The target is a chromosome partitioning protein from Pseudomonadota, possibly a single domain of it: MPVISLVSPKGGAGKTTASVVLAGEFAQTGEEVTIIDADPNTPVVTWAARPNKPNNIKVITDKSEETILDNIKEASKTSKLVIVDLEGTANMRVTYAISQSDLVLIPVKPSMLDAKEAAKAISLVRRTEDMSSRKIPYAVIFSQMPAALVTKNFKDIAIQFQRLDVPVLDVQMIDREAYRTIFSIGGTIHTLTDKQVGGLEAARANALSFAQAVIGRLKSKQIAAA

The starting binder is a nanobody of 118 residues, numbered sequentially rather than by an antibody scheme: EVQLVESGGGLVQPGGSLRLSCAASDYTFSSLSLGWYRQAPGKGREFVAAIGTSGSTRYADSVKGRFTISRDNSKNTVYLQMNSLRAEDTAVYYCAAWDLGRGFRKYWGQGTQVTVSS

Predicted complex (target, then binder):
């Protein structure tokens, strides 16, 4: 069963939003998804305590490098997808989770300061590759993108990532009010109504494209074998 | 490419029952996740139920306890048993499939009308 870790070196880059949105898209299929909340602030647990969480999204907490490997292995036995919501700090728990990942996603806001911070997460993945003696696929995902025109600043950042051979997901997460609303009232963008927030169709289309791009980075055998 | 064909819709009185069927044309039916959506006039398409490849199910709150999704892999068919029907269940019902092994592709049927009216 595929394991996807979300790692952000800087708070507010959309790590937990990406975790919950991805789980929400997968849950629409009826398959079981587990999110392991391995962030000291437990933001996924906080979200899950609100109403309307789909019953096929399981949330568990992990607080220790002594348990993270076992929690990932147990979740992989029962879920078609395991998502690990990690803090951005370099520590053994984060390193162990990355070592078990089939894909590491690194959300980055479209600014030069945030792009430079992404290098820390990339370095952590590469150090984990060295320690585990295996290649660990990863990709940057640009988050909180404006719906409007692509800026020169973003184009410059994209060119820098290309020059450095940094893999970037083909789809960005657009800045949508619906993605914030699920953290205030609970549920997923599929449990929200047009009375609760505007722009739901656009948010749902973006979320589907995001999930498709993420799953497309996994070997198809990893998904089907569950 | 997966093709989905719904059947079993019709006119029914409140409190009545209908069973919807959706036949799939793909030999890999057992690897598909399947679901039902509905669209009432003037509203967006809403989730009704889904069934995973292992038989796990998910239901919208508005239909829990009244509707049951099931699948028969030998017939390449997913079903929606709808009991205790209400006027607000009136909609076009669409079959959906997700192929997780082929890039999370999503497929839709053409829809079948369910009308709950006296």
């Amino acid at each position: 069963m595929p394991v996807i870790s979300l790692v952000s070196p800087k708070g507010g880059a959309g790590k937990t939003t990406a975790s919950v949105v991805l789980a929400g898209e997968f849950a629409q299929t009826g398959e079981e998804v587990t999110i392991i909340d391995a962030d000291p602030n437990t933001p996924v647990v906080t979200w899950a305590a609100r109403p309307n969480k789909p019953n096929n999204i399981k949330v568990i907490t992990d607080k220790s490098e002594e348990t993270i490997l076992d929690n990932i292995k147990e979740a992989s036995k029962t879920s078609k997808l395991v998502i690990v919501d990690l803090e951005g700090t370099a520590n053994m728990r984060v390193t162990y989770a990355i070592s078990q990942s089939d894909l590491v996603l690194i959300p980055v806001k479209p600014s030069m300061l945030d792009a430079k911070e992404a290098a820390k997460a990339i370095s952590l993945v590469r150090r984990t590759e060295d320690m585990s003696s295996r290649k660990i696929p990863y990709a940057v995902i640009f988050s909180q993108m404006p719906a409007a025109l692509v800026t020169k600043n973003f184009k410059d950042i994209a060119i820098q990532f290309q020059r450095l051979d940094v893999p970037v997901l083909d789809v960005q997460m657009i800045d949508r009010e619906a993605y914030r609303t699920i953290f205030s009232i609970g549920g997923t963008i599929h449990t929200l109504t047009d009375k609760q927030v505007g722009g739901l169709e656009a948010a749902r289309a973006n979320a589907l494209s995001f999930a498709q791009a993420v799953i497309g980075r996994l070997k198809s055998k990893q998904i089907a074998a569950a | 490419e997966v093709q989905l064909v719904e059947s079993g819709g019709g006119l029914v009185q409140p409190g009545g029952s209908l069973r919807l069927s959706c036949a799939a044309s793909d030999y890999t039916f057992s690897s598909l996740s399947l679901g039902w959506y509905r669209q009432a006039p003037g509203k967006g398409r809403e989730f009704v139920a889904a069934i995973g490849t292992s038989g796990s199910t998910r239901y919208a709150d508005s239909v829990k306890g009244r509707f049951t999704i099931s699948r028969d892999n030998s017939k390449n068919t997913v079903y929606l048993q709808m009991n205790s029907l209400r006027a607000e269940d009136t909609a076009v019902y669409y079959c959906a499939a997700w192929d997780l092994g082929r890039g999370f592709r999503k497929y839709w049927g053409q829809g079948t009308q369910v009308t709950v009216s006296s």

The site spans two helical stretches of the target, F26 to T29 and E201 to Q222, along with loop residues such as G30, E31 and K80. At the start, the binder's CDR1 and CDR2 gather around target Q28 to E31. Its CDR3 supplies the large hydrophobic residues W98, L100 and F104, with F104 touching both helices.

Structures and outcomes alike are computed rather than measured, with each effect judged by comparing modelled interfaces. Every variant is built on the best design so far, called the incumbent, and compared with it.

## Variant 1: S33T+R58F

Binder S33, in CDR1, rests against target T29 and hydrogen-bonds to E31. Binder R58, in CDR2, hydrogen-bonds to target Q28 and touches P54. Can you tell whether S33T+R58F damages the interface?

Prediction: Yes, binding likely suffers badly. The model cannot place this variant with confidence. Phenylalanine cannot make arginine's side-chain hydrogen bonds, and threonine adds a branch close to the target, but the two effects cannot be separated here. The starting design remains the incumbent.

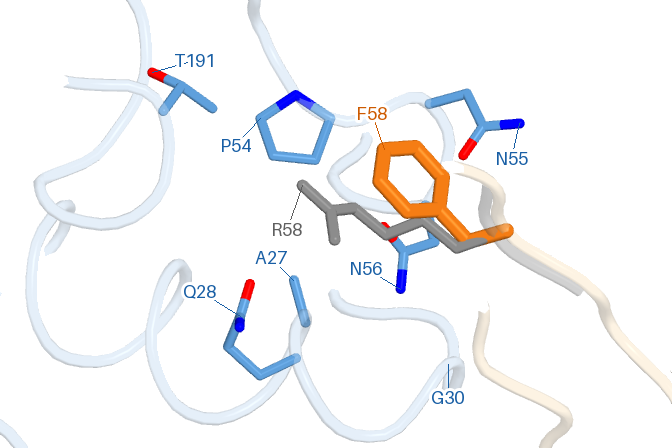
R58F near target Q28, P54, N55 and N56, with the variant laid onto the earlier pose, the old side chain in gray, the new one in orange and target residues in blue. Dashes in these pictures mark polar contacts in a single prediction; the text counts only contacts that most of the models share.

## Variant 2: S33A

Alanine removes the hydroxyl that binder S33 offers to target E31, leaving just a methyl group beside T29. Is binding lost with S33A?

Prediction: No, it improves. A33 keeps the contact with T29 and gives up the hydrogen bond. That bond may have been worth little, since polar groups must shed water to pair up, and a small nonpolar residue may sit more comfortably against threonine's methyl. S33A is carried forward.

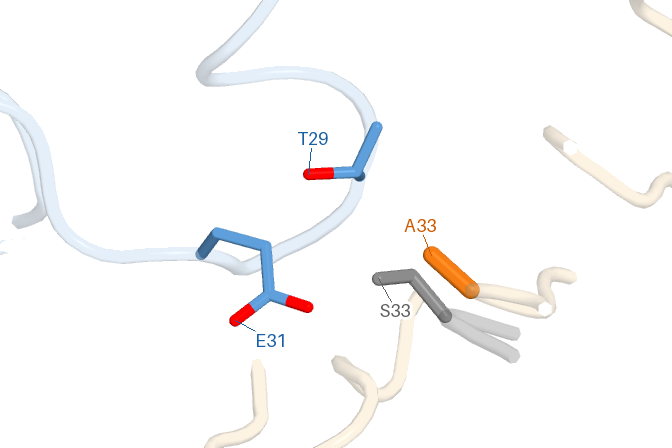
S33A beside target T29 and E31.

## Variant 3: G52S

Binder G52, in CDR2, only grazes target T29 and E31. Could giving it a small polar side chain, with G52S, weaken the interaction?

Prediction: Yes, it likely weakens it. S52 now leans on E31, but binder R58 loses its hydrogen bond to target Q28. Even a small side chain may disturb how CDR2 sits against the target. Glycine stays.

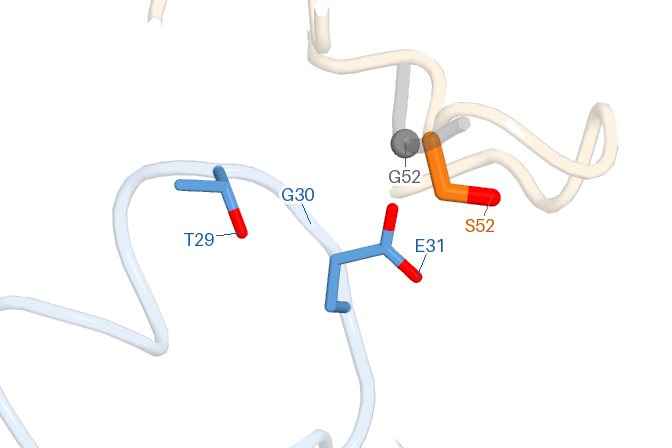
G52S next to target T29, G30 and E31.

## Variant 4: G103L

Binder G103, in CDR3, brushes Q212, I215 and G216 on the target helix. Would you expect G103L to damage the interface?

Prediction: Yes, binding likely suffers severely. No reliable pose emerges, so there are no new contacts to explain the result. Leucine might look like a good partner for I215, but it may fit poorly with the loop arranged as it is here. The incumbent is unchanged.

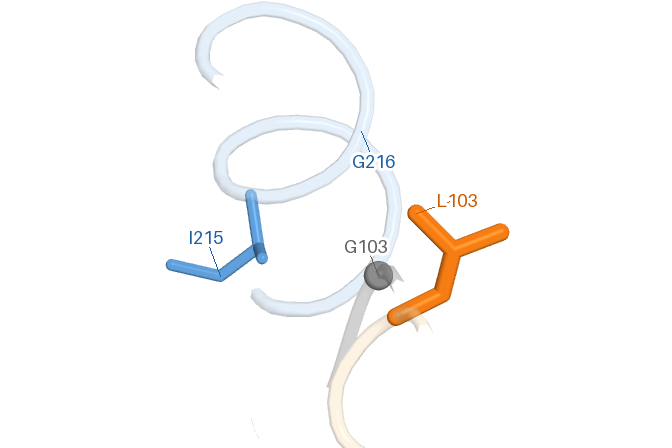
G103L alongside target I215 and G216.

## Variant 5: G52R

Binder G52 lies at the edge of contact with target T29 and E31, and arginine would bring a positive charge near that glutamate. Is binding lost with G52R?

Prediction: Yes, it declines sharply. The placement of the binder becomes uncertain. Taken with the serine result, this suggests that room matters more at position 52 than a complementary charge. The mutation is dropped.

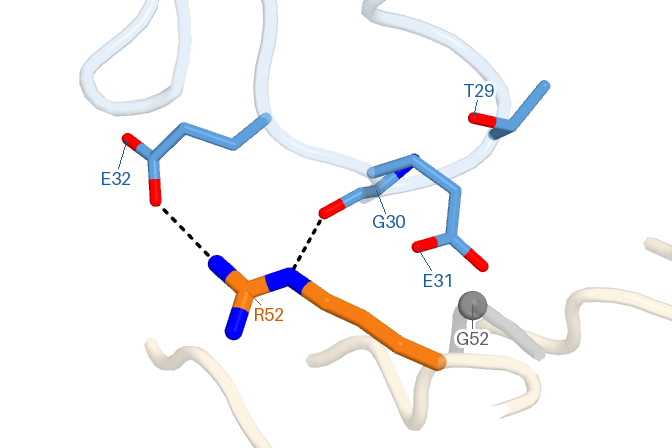
G52R near target T29, G30, E31 and E32.

## Variant 6: L100F

Binder L100, in CDR3, lies against target F26 and E31. Could the larger, aromatic side chain of L100F weaken the interaction?

Prediction: Yes, it likely weakens it a great deal. F100 keeps both partners and also reaches T29, while binder F104 loses touch with target E25. These modest changes do not fully explain so large a drop, though a rigid ring may crowd a spot that flexible leucine fits. Leucine is retained.

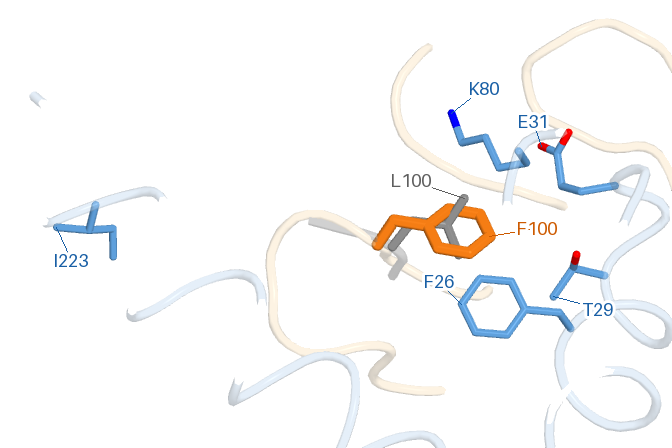
L100F among target F26, T29, E31, K80 and I223.

## Variant 7: F104I

Binder F104 nestles between the target's helices, with E25, F26 and T29 on one side and L208, A211, Q212 and I215 on the other. Its backbone also hydrogen-bonds to Q212. Can you say whether F104I harms the interface?

Prediction: Yes, binding likely suffers heavily. The model finds no convincing way to seat the variant. Isoleucine is still hydrophobic, but it is smaller and branches near the backbone, so it probably cannot fill the space the flat ring occupies. The incumbent keeps F104.

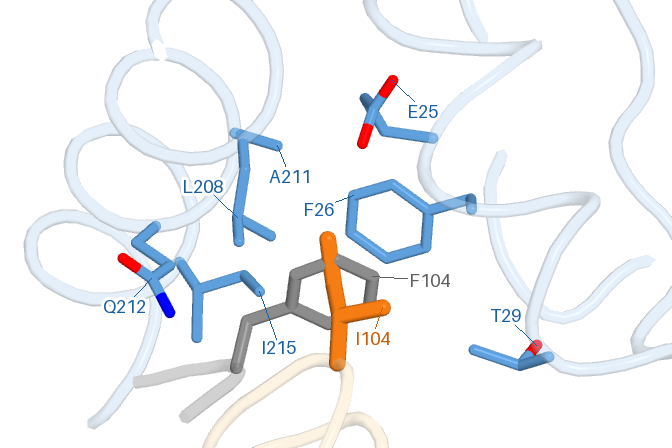
F104I amid target E25, F26, T29, L208, A211, Q212 and I215.

## Variant 8: K106L

Binder K106, toward the end of CDR3, rests on target L208. Is binding lost when K106L removes its charge?

Prediction: No, it gains. The binder shifts on the target, and L106 settles against Q212. Binder A33 trades T29 for E31, while in the framework F47 meets target Q28 and the backbone of G44 hydrogen-bonds to E201. The hydrogen bonds from binder Y37 to Q28 and from binder T53 to K80 disappear.

An uncharged side chain plausibly suits this partly hydrophobic helix face better than lysine does, although the benefit may come from the whole rearrangement. The incumbent is now S33A+K106L.

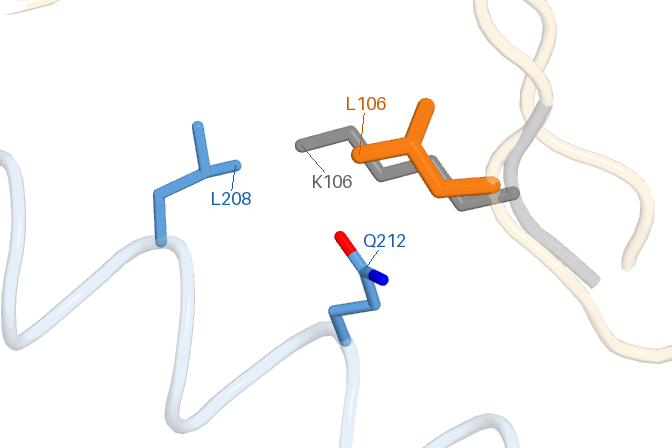
K106L near target L208 and Q212, with the earlier binder laid onto the variant's pose.

## Variant 9: A50W

Binder A50, at the start of CDR2, sits against target T29. Could A50W, which offers far more hydrophobic surface, weaken the interaction?

Prediction: Yes, it likely weakens it greatly. The modelled complex is too uncertain to read contacts from. If a methyl group already reaches T29, there is probably no room for tryptophan's double ring. Alanine stays.

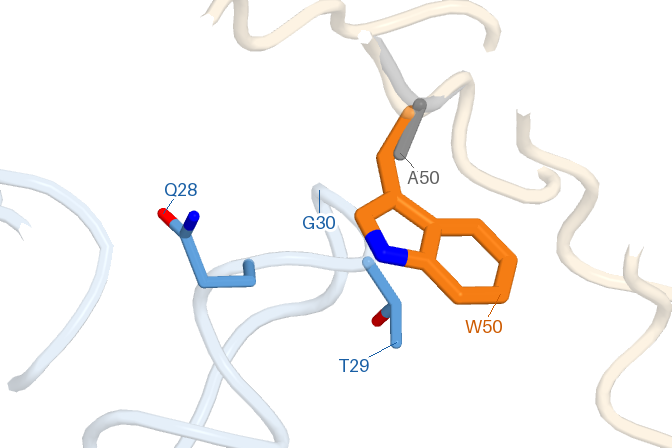
A50W beside target Q28, T29 and G30, with the variant laid onto the earlier pose.

## Variant 10: R105T

Binder R105, in CDR3, makes only glancing contact with target I215. Would you expect R105T to damage the interface?

Prediction: Yes, binding likely suffers. T105 just skims Q212, and the binder moves again. Binder A33 returns from E31 to T29, T53 regains its bond to K80, and W98 touches Q28, but the framework contacts from G44 to E201 and from F47 to Q28 are lost. Arginine may help hold the incumbent's orientation, though its own slight contact does not show how. R105 is kept.

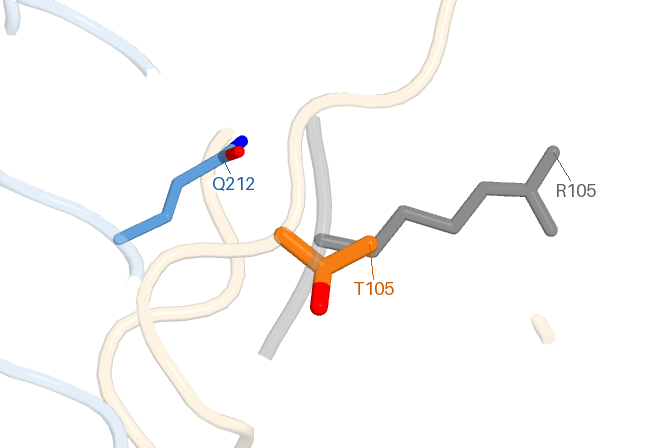
R105T near target Q212, with the earlier binder laid onto the variant's pose.

## Variant 11: T53Y

Binder T53, in CDR2, lies against target E31 and hydrogen-bonds to it through both backbone and side chain. Is binding lost with T53Y?

Prediction: Yes, it falls steeply. Y53 keeps the backbone bond, still touches E31 and reaches A226, but the side-chain bond is gone. The pose changes too. Binder A33 moves from E31 to T29, Y37 bonds to Q28 and the S54 backbone bonds to E31, while G44 and F47 lose their hold on E201 and Q28.

Tyrosine also has a hydroxyl, but probably carries it too far from the backbone to replace threonine's. The mutation is not adopted.

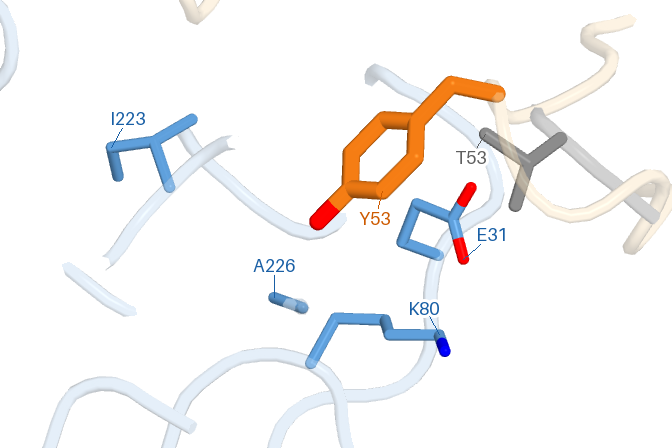
T53Y among target E31, K80, I223 and A226.

## Variant 12: R102S+G103R

In the incumbent's CDR3, R102 only just reaches target Q222, and G103 grazes target K219. Could R102S+G103R, which in effect moves an arginine one place along the loop, weaken the interaction?

Prediction: Unlikely; it should strengthen it. S102 has no consistent partner on the target and R103 only brushes K219, so direct contacts do not explain the gain. The pair may alter the loop's preferred shape, but neither mutation can be credited alone.

Position 103 evidently need not be glycine, although the earlier leucine was tried in a different pose and beside R102. Both mutations join the incumbent.

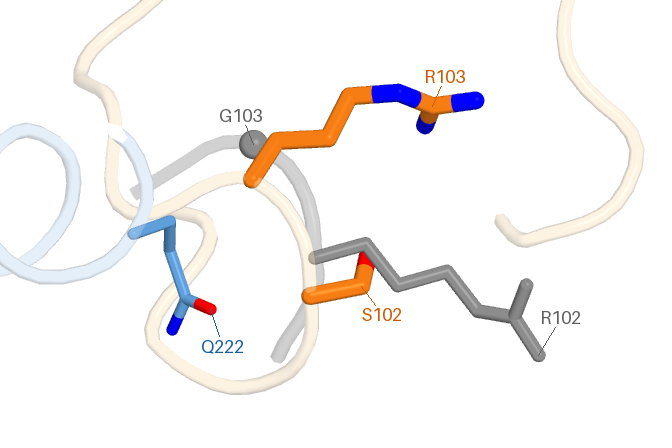
R102S+G103R with target Q222.

## Variant 13: G52K

Binder G52 now forms a backbone-to-backbone hydrogen bond with target T29, and E31 is nearby. Can you tell whether G52K damages this interface?

Prediction: Yes, binding likely suffers greatly. The model no longer settles on a trustworthy complex. Lysine is slimmer than arginine, but the two backbones probably approach too closely to admit it. The incumbent stands.

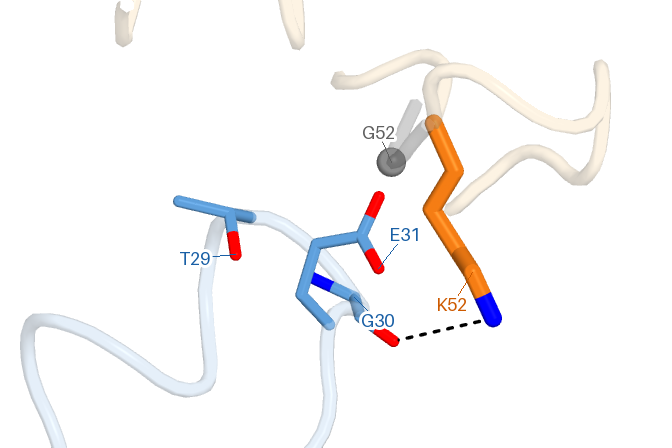
G52K beside target T29, G30 and E31.

## Variant 14: G52I

Isoleucine would put an uncharged, branched side chain where binder G52 bonds to the backbone of target T29. Is binding lost with G52I?

Prediction: Yes, it declines drastically. Again the binder cannot be positioned with any certainty. Polar, charged and hydrophobic replacements have all fared worse, which points to a lack of space or to a backbone shape that favors glycine. G52 remains.

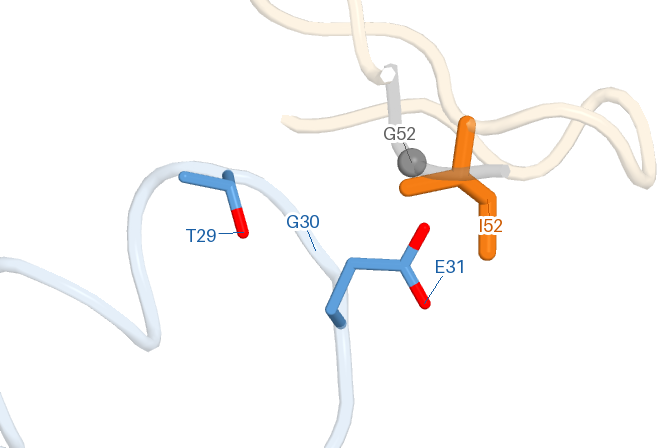
G52I next to target T29, G30 and E31.

## What the predictions favor

The best design overall is S33A+R102S+G103R+K106L, with a confidently modelled interface and far better predicted binding than the start: EVQLVESGGGLVQPGGSLRLSCAASDYTFSSLALGWYRQAPGKGREFVAAIGTSGSTRYADSVKGRFTISRDNSKNTVYLQMNSLRAEDTAVYYCAAWDLGSRFRLYWGQGTQVTVSS

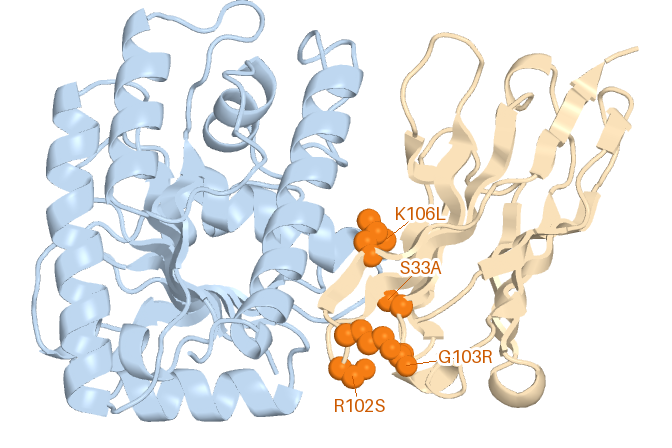
The whole final complex, with the target in pale blue, the binder in pale orange and the side chains that differ from the start as orange spheres.

Against target Q28 to E31, the predictions favor small binder residues and a close approach: alanine at 33 and 50, glycine at 52 for the backbone bond to T29, and threonine at 53 for its hydrogen bonds to E31. Binder R58, never mutated alone, lies along Q28 and hydrogen-bonds to target N55 and N56.

Against the helices, they favor hydrophobic side chains of the proper shape. Binder W98, which was not varied, covers target F26, T29, L208, A211 and I215, and L100 meets F26, K80 and I215. Binder F104 ends up against target P2, L218 and K219, away from the groove where its replacement was tested. Leucine is preferred to lysine at 106, beside target Q212. The framework extends the interface, with Y37 and W108 on target L208, F47 on Q28 and the G44 backbone bonded to E201.

At the rim, the predictions favor S102 and R103 as a pair, and arginine over threonine at 105, even though R105 finishes near the like charge of target K219. They argue against any of the tested side chains at 52, aromatic bulk at 50, 53 or 100, and, at least in the earlier pose, leucine at 103, isoleucine at 104 or the pair S33T+R58F.